User: A histidine on a strand, flanked by helices and loops, marks this site on a protein-N(Pi)-phosphohistidine–sugar phosphotransferase from Maritalea, possibly a single domain. The binder is a nanobody, numbered sequentially along its chain.

Target: MEIAQILASKAIVPCAKVTCKRQLLQLAAERASEVVGLDAHQIFETLKEREQLGSTGLGDGIAIPHGKLKGLDGVHCILIRLEHGIEFEAVDDKPVDLAFVLLAPQGSGADHLKALSRIARLTRTPGLMERLRKMQSAEDIHEFLTREAEETNAA

Starting nanobody: QVQLQESGGGLVQAGGSLRLSCTASGRTQPFLGMGWFRQAPGKEREFVATVYLSLVEPDYADSVKGRFTISRDNAKNTVYLQMNSLKPEDTAVYYCAARDDFGGDSEEDYDYWGQGTQVTVSS

This is the structural model for those sequences.
Amino acid sequence: MEIAQILASKAIVPCAKVTCKRQLLQLAAERASEVVGLDAHQIFETLKEREQLGSTGLGDGIAIPHGKLKGLDGVHCILIRLEHGIEFEAVDDKPVDLAFVLLAPQGSGADHLKALSRIARLTRTPGLMERLRKMQSAEDIHEFLTREAEETNAA
Amino acid sequence: QVQLQESGGGLVQAGGSLRLSCTASGRTQPFLGMGWFRQAPGKEREFVATVYLSLVEPDYADSVKGRFTISRDNAKNTVYLQMNSLKPEDTAVYYCAARDDFGGDSEEDYDYWGQGTQVTVSS
């Protein structure tokens, strides 16, 4: 599963101003609601409930908030890049400035896991996130991620 | 170069406890997953347990659930396996393994391997 298949250009927020984890999850839910047409409050509660079980902050400024929703037709990703890093209780105690928010249909265990694994691998590719952080627009970020996915598969 | 070094193996009586450690060196970024496999004499190497960065819950083989607990210390780049209520059937060489993805519990899902540490449980 390629990230370009689950991350539409309109699902990329290239410069967000939030000050805490709750605000990040709220923004993610609002953008996801616009992308998938489901209730923003439902999406927020799903993301919040998962985050309460343990932070999804992986380190190096990266988080992968996620959850399962009724009514989704497939796996969707929302990418949020923050203007300033926020406290996220990440594994390395560093602020998070880049969130890959993943939403999956209820009962989609295998597809959900594949998407999480793919995103995690992408974010741990040397130098990739540093290059992403330098891009200006959602369109540039989307094109970059699409090209990197093709290069990873060809290797 | 990435290296995994196991420690904490040894001889223990049935019903006893032992704690294995595995420290990763040669890179500073924590692995997404770290875990343990074991190989008893005359048997194939089998999955024991894996712990991930906070994305998913730890996973355990059925034969060790409730007796073994896996944990990690990311600051030390170290994974631990607390083995309680040990049985002679737990006698094996225990191998540390690491990965930068998750999904599956087969040997081919892990990219880095340690040399192994012997655990012997006497009756």

What are your answers based on?

Expert: Every structure and outcome is computed, with no experimental confirmation. Each round compares a mutated binder with the parent, the best design so far.

User: Does Val56 to Pro, in CDR2, improve the fit?

Expert: No, predicted binding worsens. Neither design has a reliable pose, so contacts cannot say why.

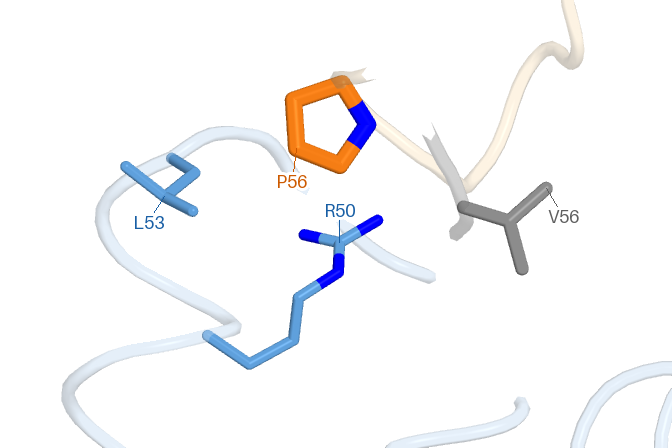
Val56 to Pro near target Arg50 and Leu53, with the old binder overlaid on the new pose (old side chain gray, new orange, target blue). In every panel, a dashed line is a polar contact in that particular model; the text follows the consensus of the predictions, so the two can differ.

User: With Asp100 to Gly, in CDR3, should we expect improvement?

Expert: No, expect a decline. Removing the side chain costs a negative charge and loosens the backbone, but the pose stays too uncertain to blame either.

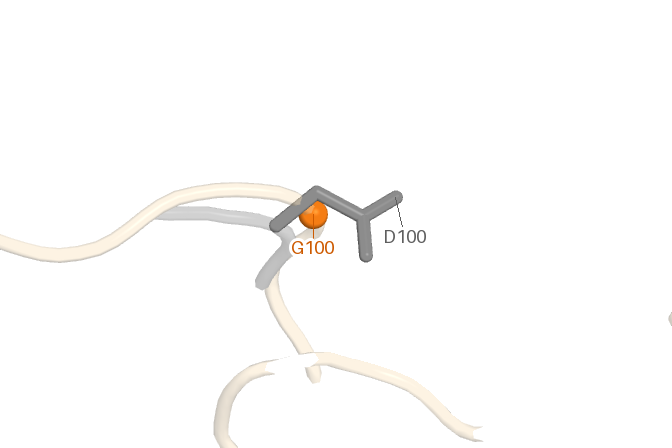
Asp100 to Gly, with the old binder overlaid on the new pose and no target residue nearby.

User: Is a variant with Phe31 to Pro in CDR1 and Gly104 to Gln in CDR3 stronger?

Expert: Yes, predicted to be far stronger, and it becomes the parent. A credible pose appears, with Pro31 grazing target Arg124 and Gln104 making no consistent contact. Both mutations may restrain their loops, but neither can be credited alone.

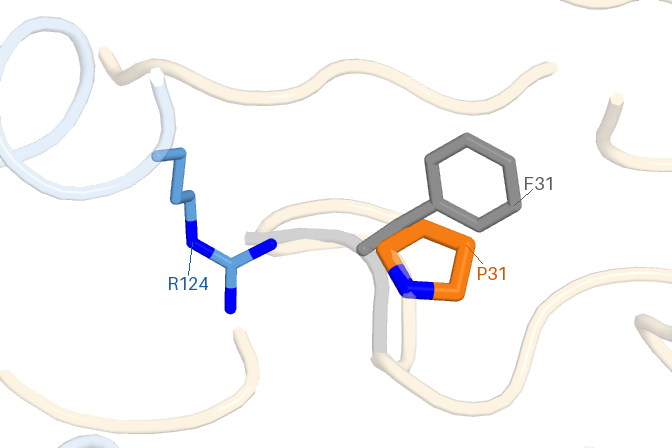
Phe31 to Pro beside target Arg124.

User: Give me a call on Val56 to Ala: keep, cut or indifferent?

Expert: Cut; predicted binding worsens. Valine brushes target Leu113 and Leu116, which the shorter alanine no longer does. Binder Leu32 also loses target Arg124, although binder Gln29 gains Asp60. Even light hydrophobic contact may help seat the loops.

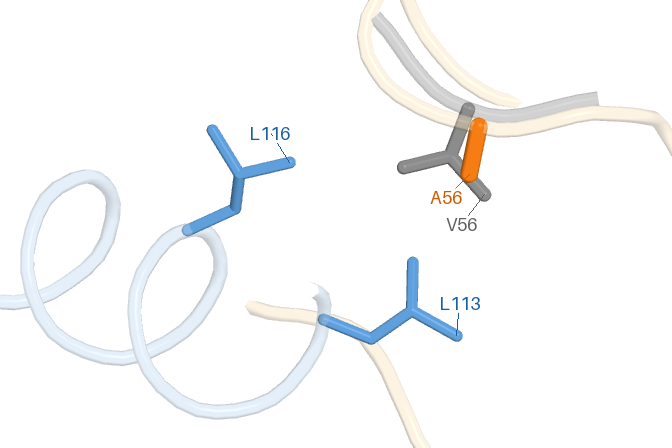
Val56 to Ala near target Leu113 and Leu116.

User: Is Leu32 to Tyr, in CDR1, expected to increase affinity?

Expert: No, a decrease is expected. Leucine lies against target Leu58 and Arg124, while tyrosine keeps only Leu58. Binder Gln29 gains target Asp60, but binder Asp100 loses its salt bridge to Arg124. The ring may disturb the arrangement around that arginine.

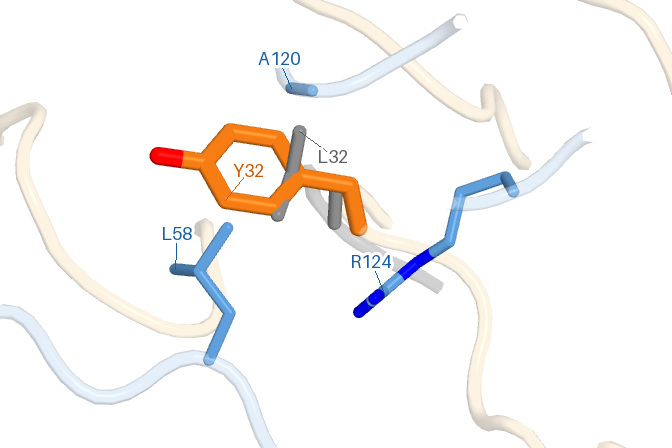
Leu32 to Tyr among target Leu58, Ala120 and Arg124.

User: Would Leu32 to Tyr together with Leu53 to Met, in CDR2, reinforce the interaction?

Expert: No, the prediction has it badly undermined. The parent's Leu53 rests on target Val91, but this variant has no dependable pose. The drop exceeds that for tyrosine alone, suggesting that flexible methionine adds harm, at least in this pairing.

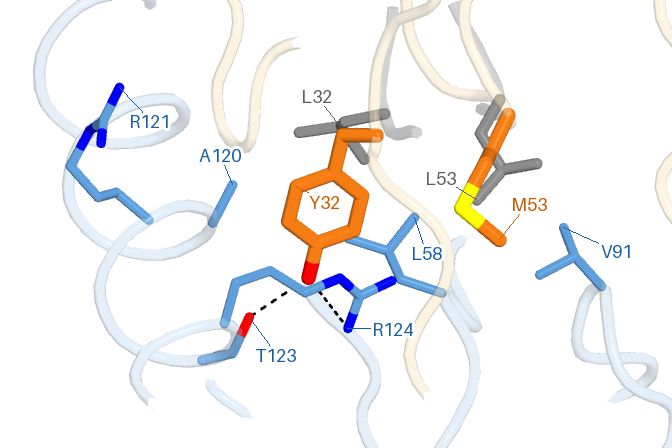
Leu32 to Tyr and Leu53 to Met near target Leu58, Val91 and Arg124.

User: Does Pro30 to Glu, in CDR1, improve complementarity?

Expert: No, predicted binding is about unchanged, so proline stays. Both residues hydrogen-bond to target Arg124 through their backbone, which probably explains the tolerance. The added charge forms no salt bridge.

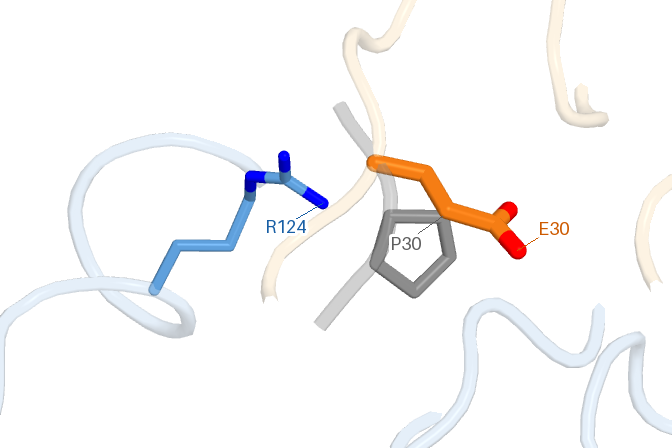
Pro30 to Glu beside target Arg124.

User: If we introduce Leu32 to Asp, should the binder improve?

Expert: No, expect a steep decline. Leucine's packing against target Leu58 and Arg124 gives way to an uncertain pose. Despite the nearby arginine, this spot seems to need a nonpolar group, and burying a carboxylate is costly.

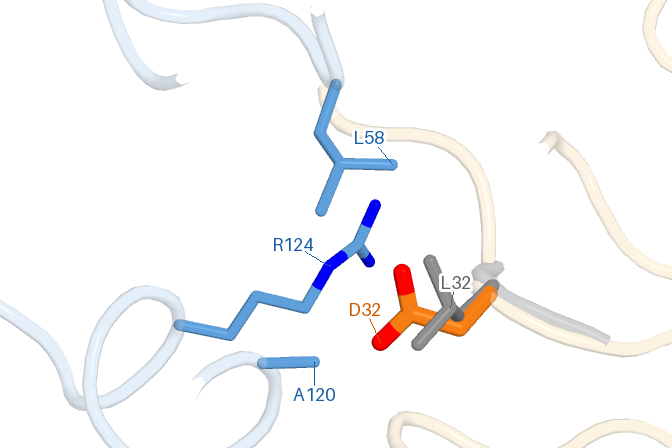
Leu32 to Asp, overlaid on the parent's pose near target Leu58, Ala120 and Arg124.

User: Does Leu53 to Phe with Asp100 to Glu make a stronger binder?

Expert: No, a far weaker one in the model, with no trustworthy pose. In the parent, Leu53 meets target Val91, while Asp100 packs against and salt-bridges Arg124. Extra bulk or extra reach could be responsible; this round cannot separate them.

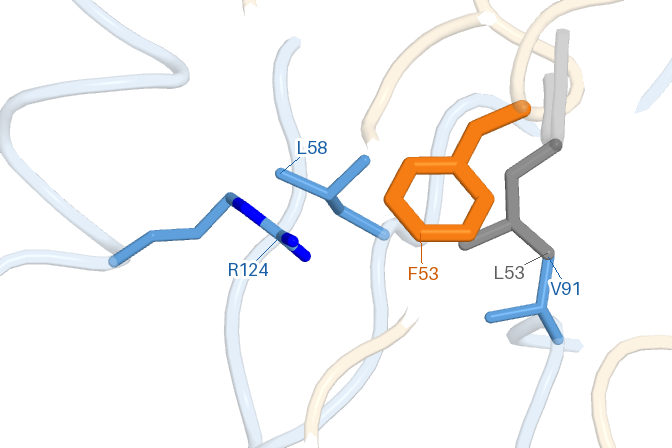
Leu53 to Phe near target Leu58, Val91 and Arg124.

User: Keep, cut or indifferent on Leu55 to Tyr, in CDR2?

Expert: Cut; predicted binding falls sharply, and the pose becomes unreliable. Leucine nestles among target Thr56, Leu58, Ile64, Leu116 and the site's histidine, His66, with its backbone hydrogen-bonded to Arg50. That largely hydrophobic hollow probably cannot accommodate a long, polar-tipped ring.

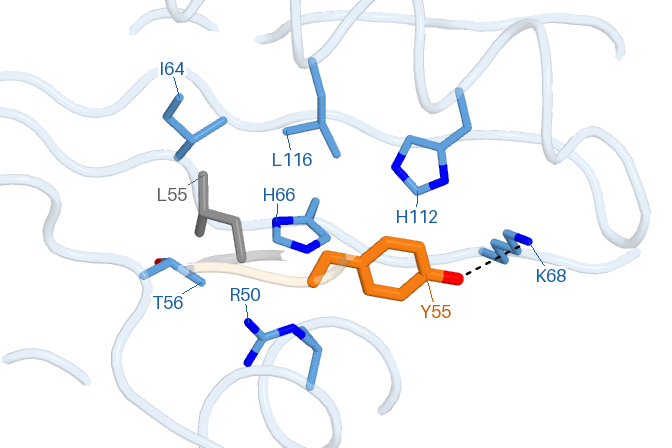
Leu55 to Tyr among target Arg50, Thr56, Ile64, His66 and Leu116.

User: Should the binder's Leu53 to Ile raise affinity?

Expert: No real change is expected, and leucine stays. Both side chains rest on target Val91, so a branched aliphatic group of this size appears sufficient.

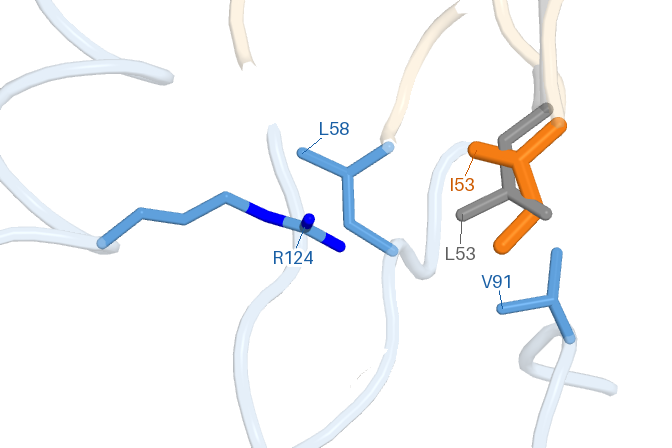
Leu53 to Ile near target Leu58, Val91 and Arg124.

User: Is Val56 to Tyr likely to reinforce the interaction?

Expert: No, it is predicted to weaken it greatly. Valine's light touch on target Leu113 and Leu116 is replaced by no settled pose. With alanine also worse, this position seems to suit a medium-sized hydrophobic residue.

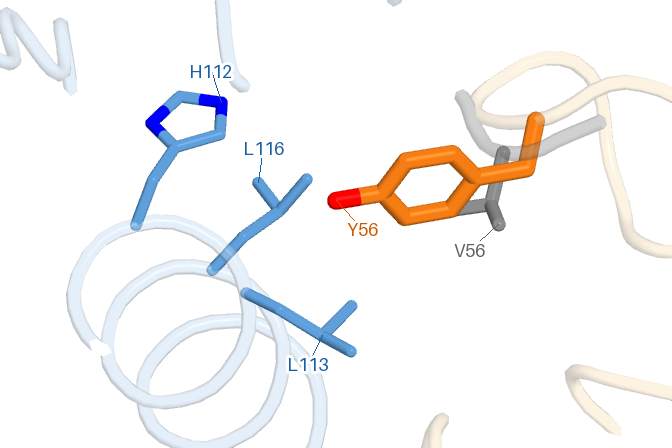
Val56 to Tyr near target His112, Leu113 and Leu116.

User: Does Arg99 to Lys, in CDR3, improve the fit?

Expert: Yes, predicted binding improves, making this the new parent. Neither residue touches the target consistently, though binder Leu53 now packs against target Leu58. The effect is presumably indirect, and the contacts leave its cause unclear.

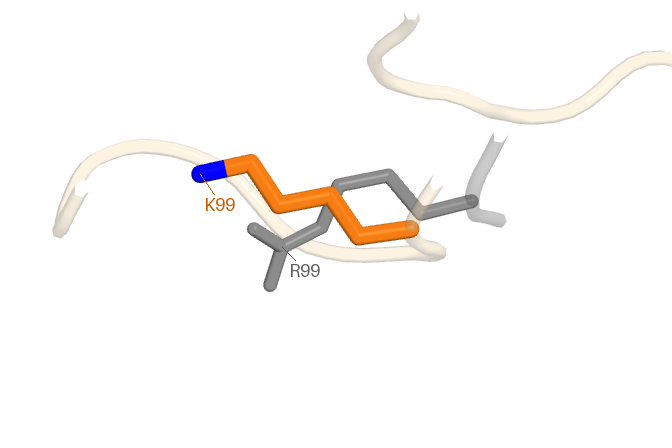
Arg99 to Lys, with no target residue close enough to draw.

User: Should we expect improvement from Ser54 to Ile, in CDR2?

Expert: Yes, expect a large one, and it is carried forward. Serine hydrogen-bonds to the backbone of target Ser55. Isoleucine instead packs against target Thr56, Leu58 and Ile64, and its backbone bonds to Arg50. Binder Leu55 gives up that bond and its Thr56 and Leu58 contacts, so the loop apparently shifts to seat isoleucine on the hydrophobic patch. Binder Val56 also gains target Arg50 and Leu53, and binder Gln29 hydrogen-bonds to Asp60.

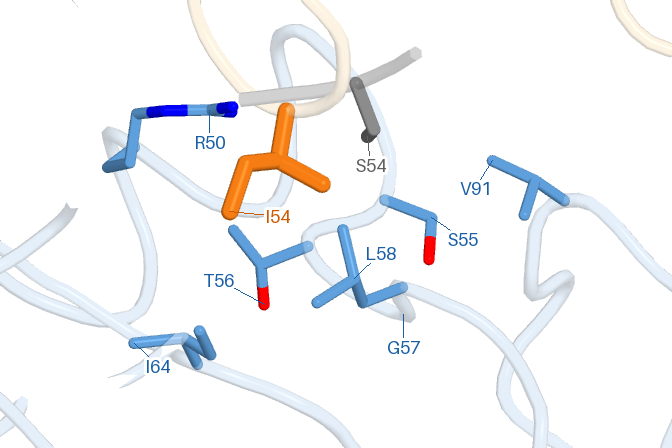
Ser54 to Ile among target Arg50, Ser55, Thr56, Leu58 and Ile64.

User: Is the Leu32 to Trp variant stronger than the parent?

Expert: No, it is modelled as much weaker. Tryptophan keeps leucine's current partners, target Ala120 and Arg124, and adds Leu58. However, binder Leu53 moves from Leu58 to Val91, and binder Ile54 and Val56 lose their hydrogen bond and packing, respectively, with Arg50. The large ring seems to displace CDR2.

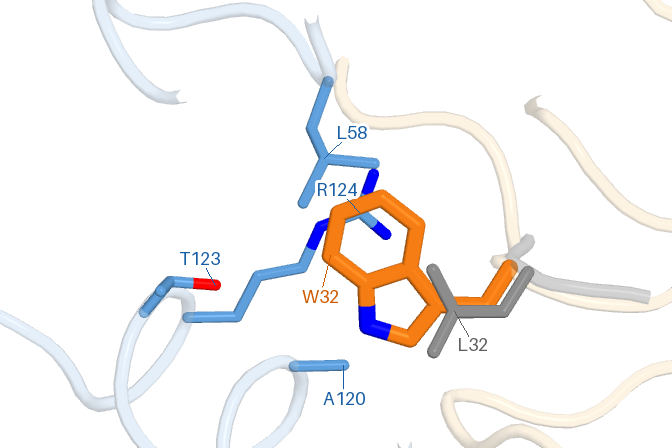
Leu32 to Trp among target Leu58, Ala120, Thr123 and Arg124.

User: What is your call on Phe102 to Met, in CDR3?

Expert: Cut; predicted binding worsens. Both residues pack against target Leu116 and Ser117, but methionine loses the backbone hydrogen bond to Ser117. Binder Leu55 gains target Leu113 without making up the difference. The rigid ring may hold the loop better against this helix.

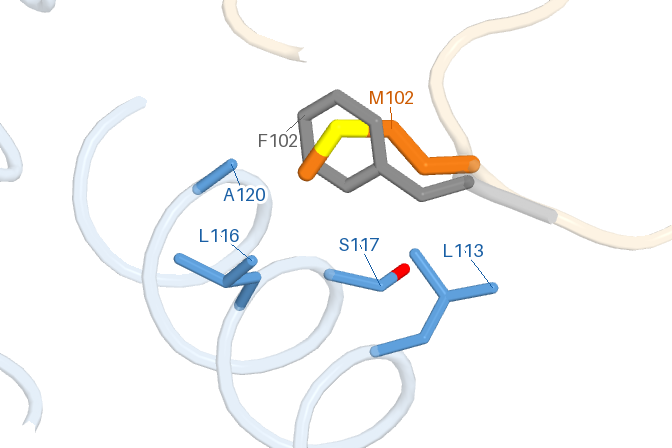
Phe102 to Met beside target Leu113, Leu116, Ser117 and Ala120.

User: Which design is best overall?

Expert: The one carrying Phe31 to Pro, Ser54 to Ile, Arg99 to Lys and Gly104 to Gln. Its predicted binding is far better than the start's, and its interface is modelled with confidence.

Final nanobody: QVQLQESGGGLVQAGGSLRLSCTASGRTQPPLGMGWFRQAPGKEREFVATVYLILVEPDYADSVKGRFTISRDNAKNTVYLQMNSLKPEDTAVYYCAAKDDFGQDSEEDYDYWGQGTQVTVSS

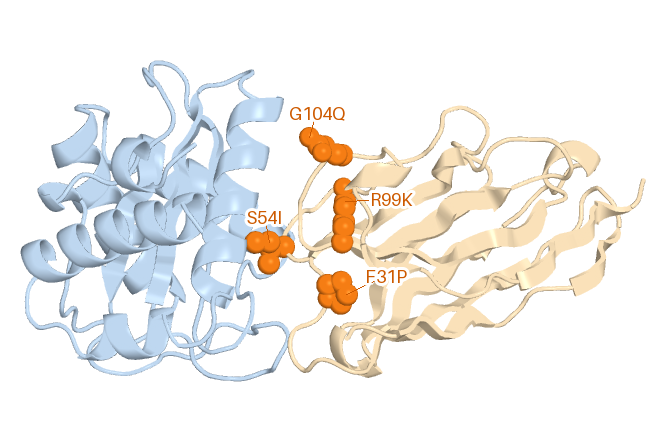
The final complex, with the target pale blue, the binder pale orange and mutated side chains as orange spheres.

User: What does this target want from a binder?

Expert: The predictions favor branched hydrophobic residues in CDR2. Binder Ile54 covers target Thr56, Leu58 and Ile64, binder Leu53 meets Leu58, and binder Val56 lies against target Arg50 and Leu53.

They also favor surrounding target Arg124 with an acid at binder position 100, a leucine at 32 and a backbone hydrogen bond from 30. Along the same target helix, binder Asp101 hydrogen-bonds to Ser117 and packs against Arg121, while binder Phe102 supplies a ring against Leu116 and Ser117. Binder Gln29 adds a hydrogen bond to target Asp60. Pro31 with Gln104, and Lys99, appear to help indirectly. Binder Arg27 leaves a like charge near Arg124, a possible liability that no round tests.

The modelled results argue against large aromatics at binder positions 32, 55 and 56, an acid at 32, alanine at 56 and methionine at 102.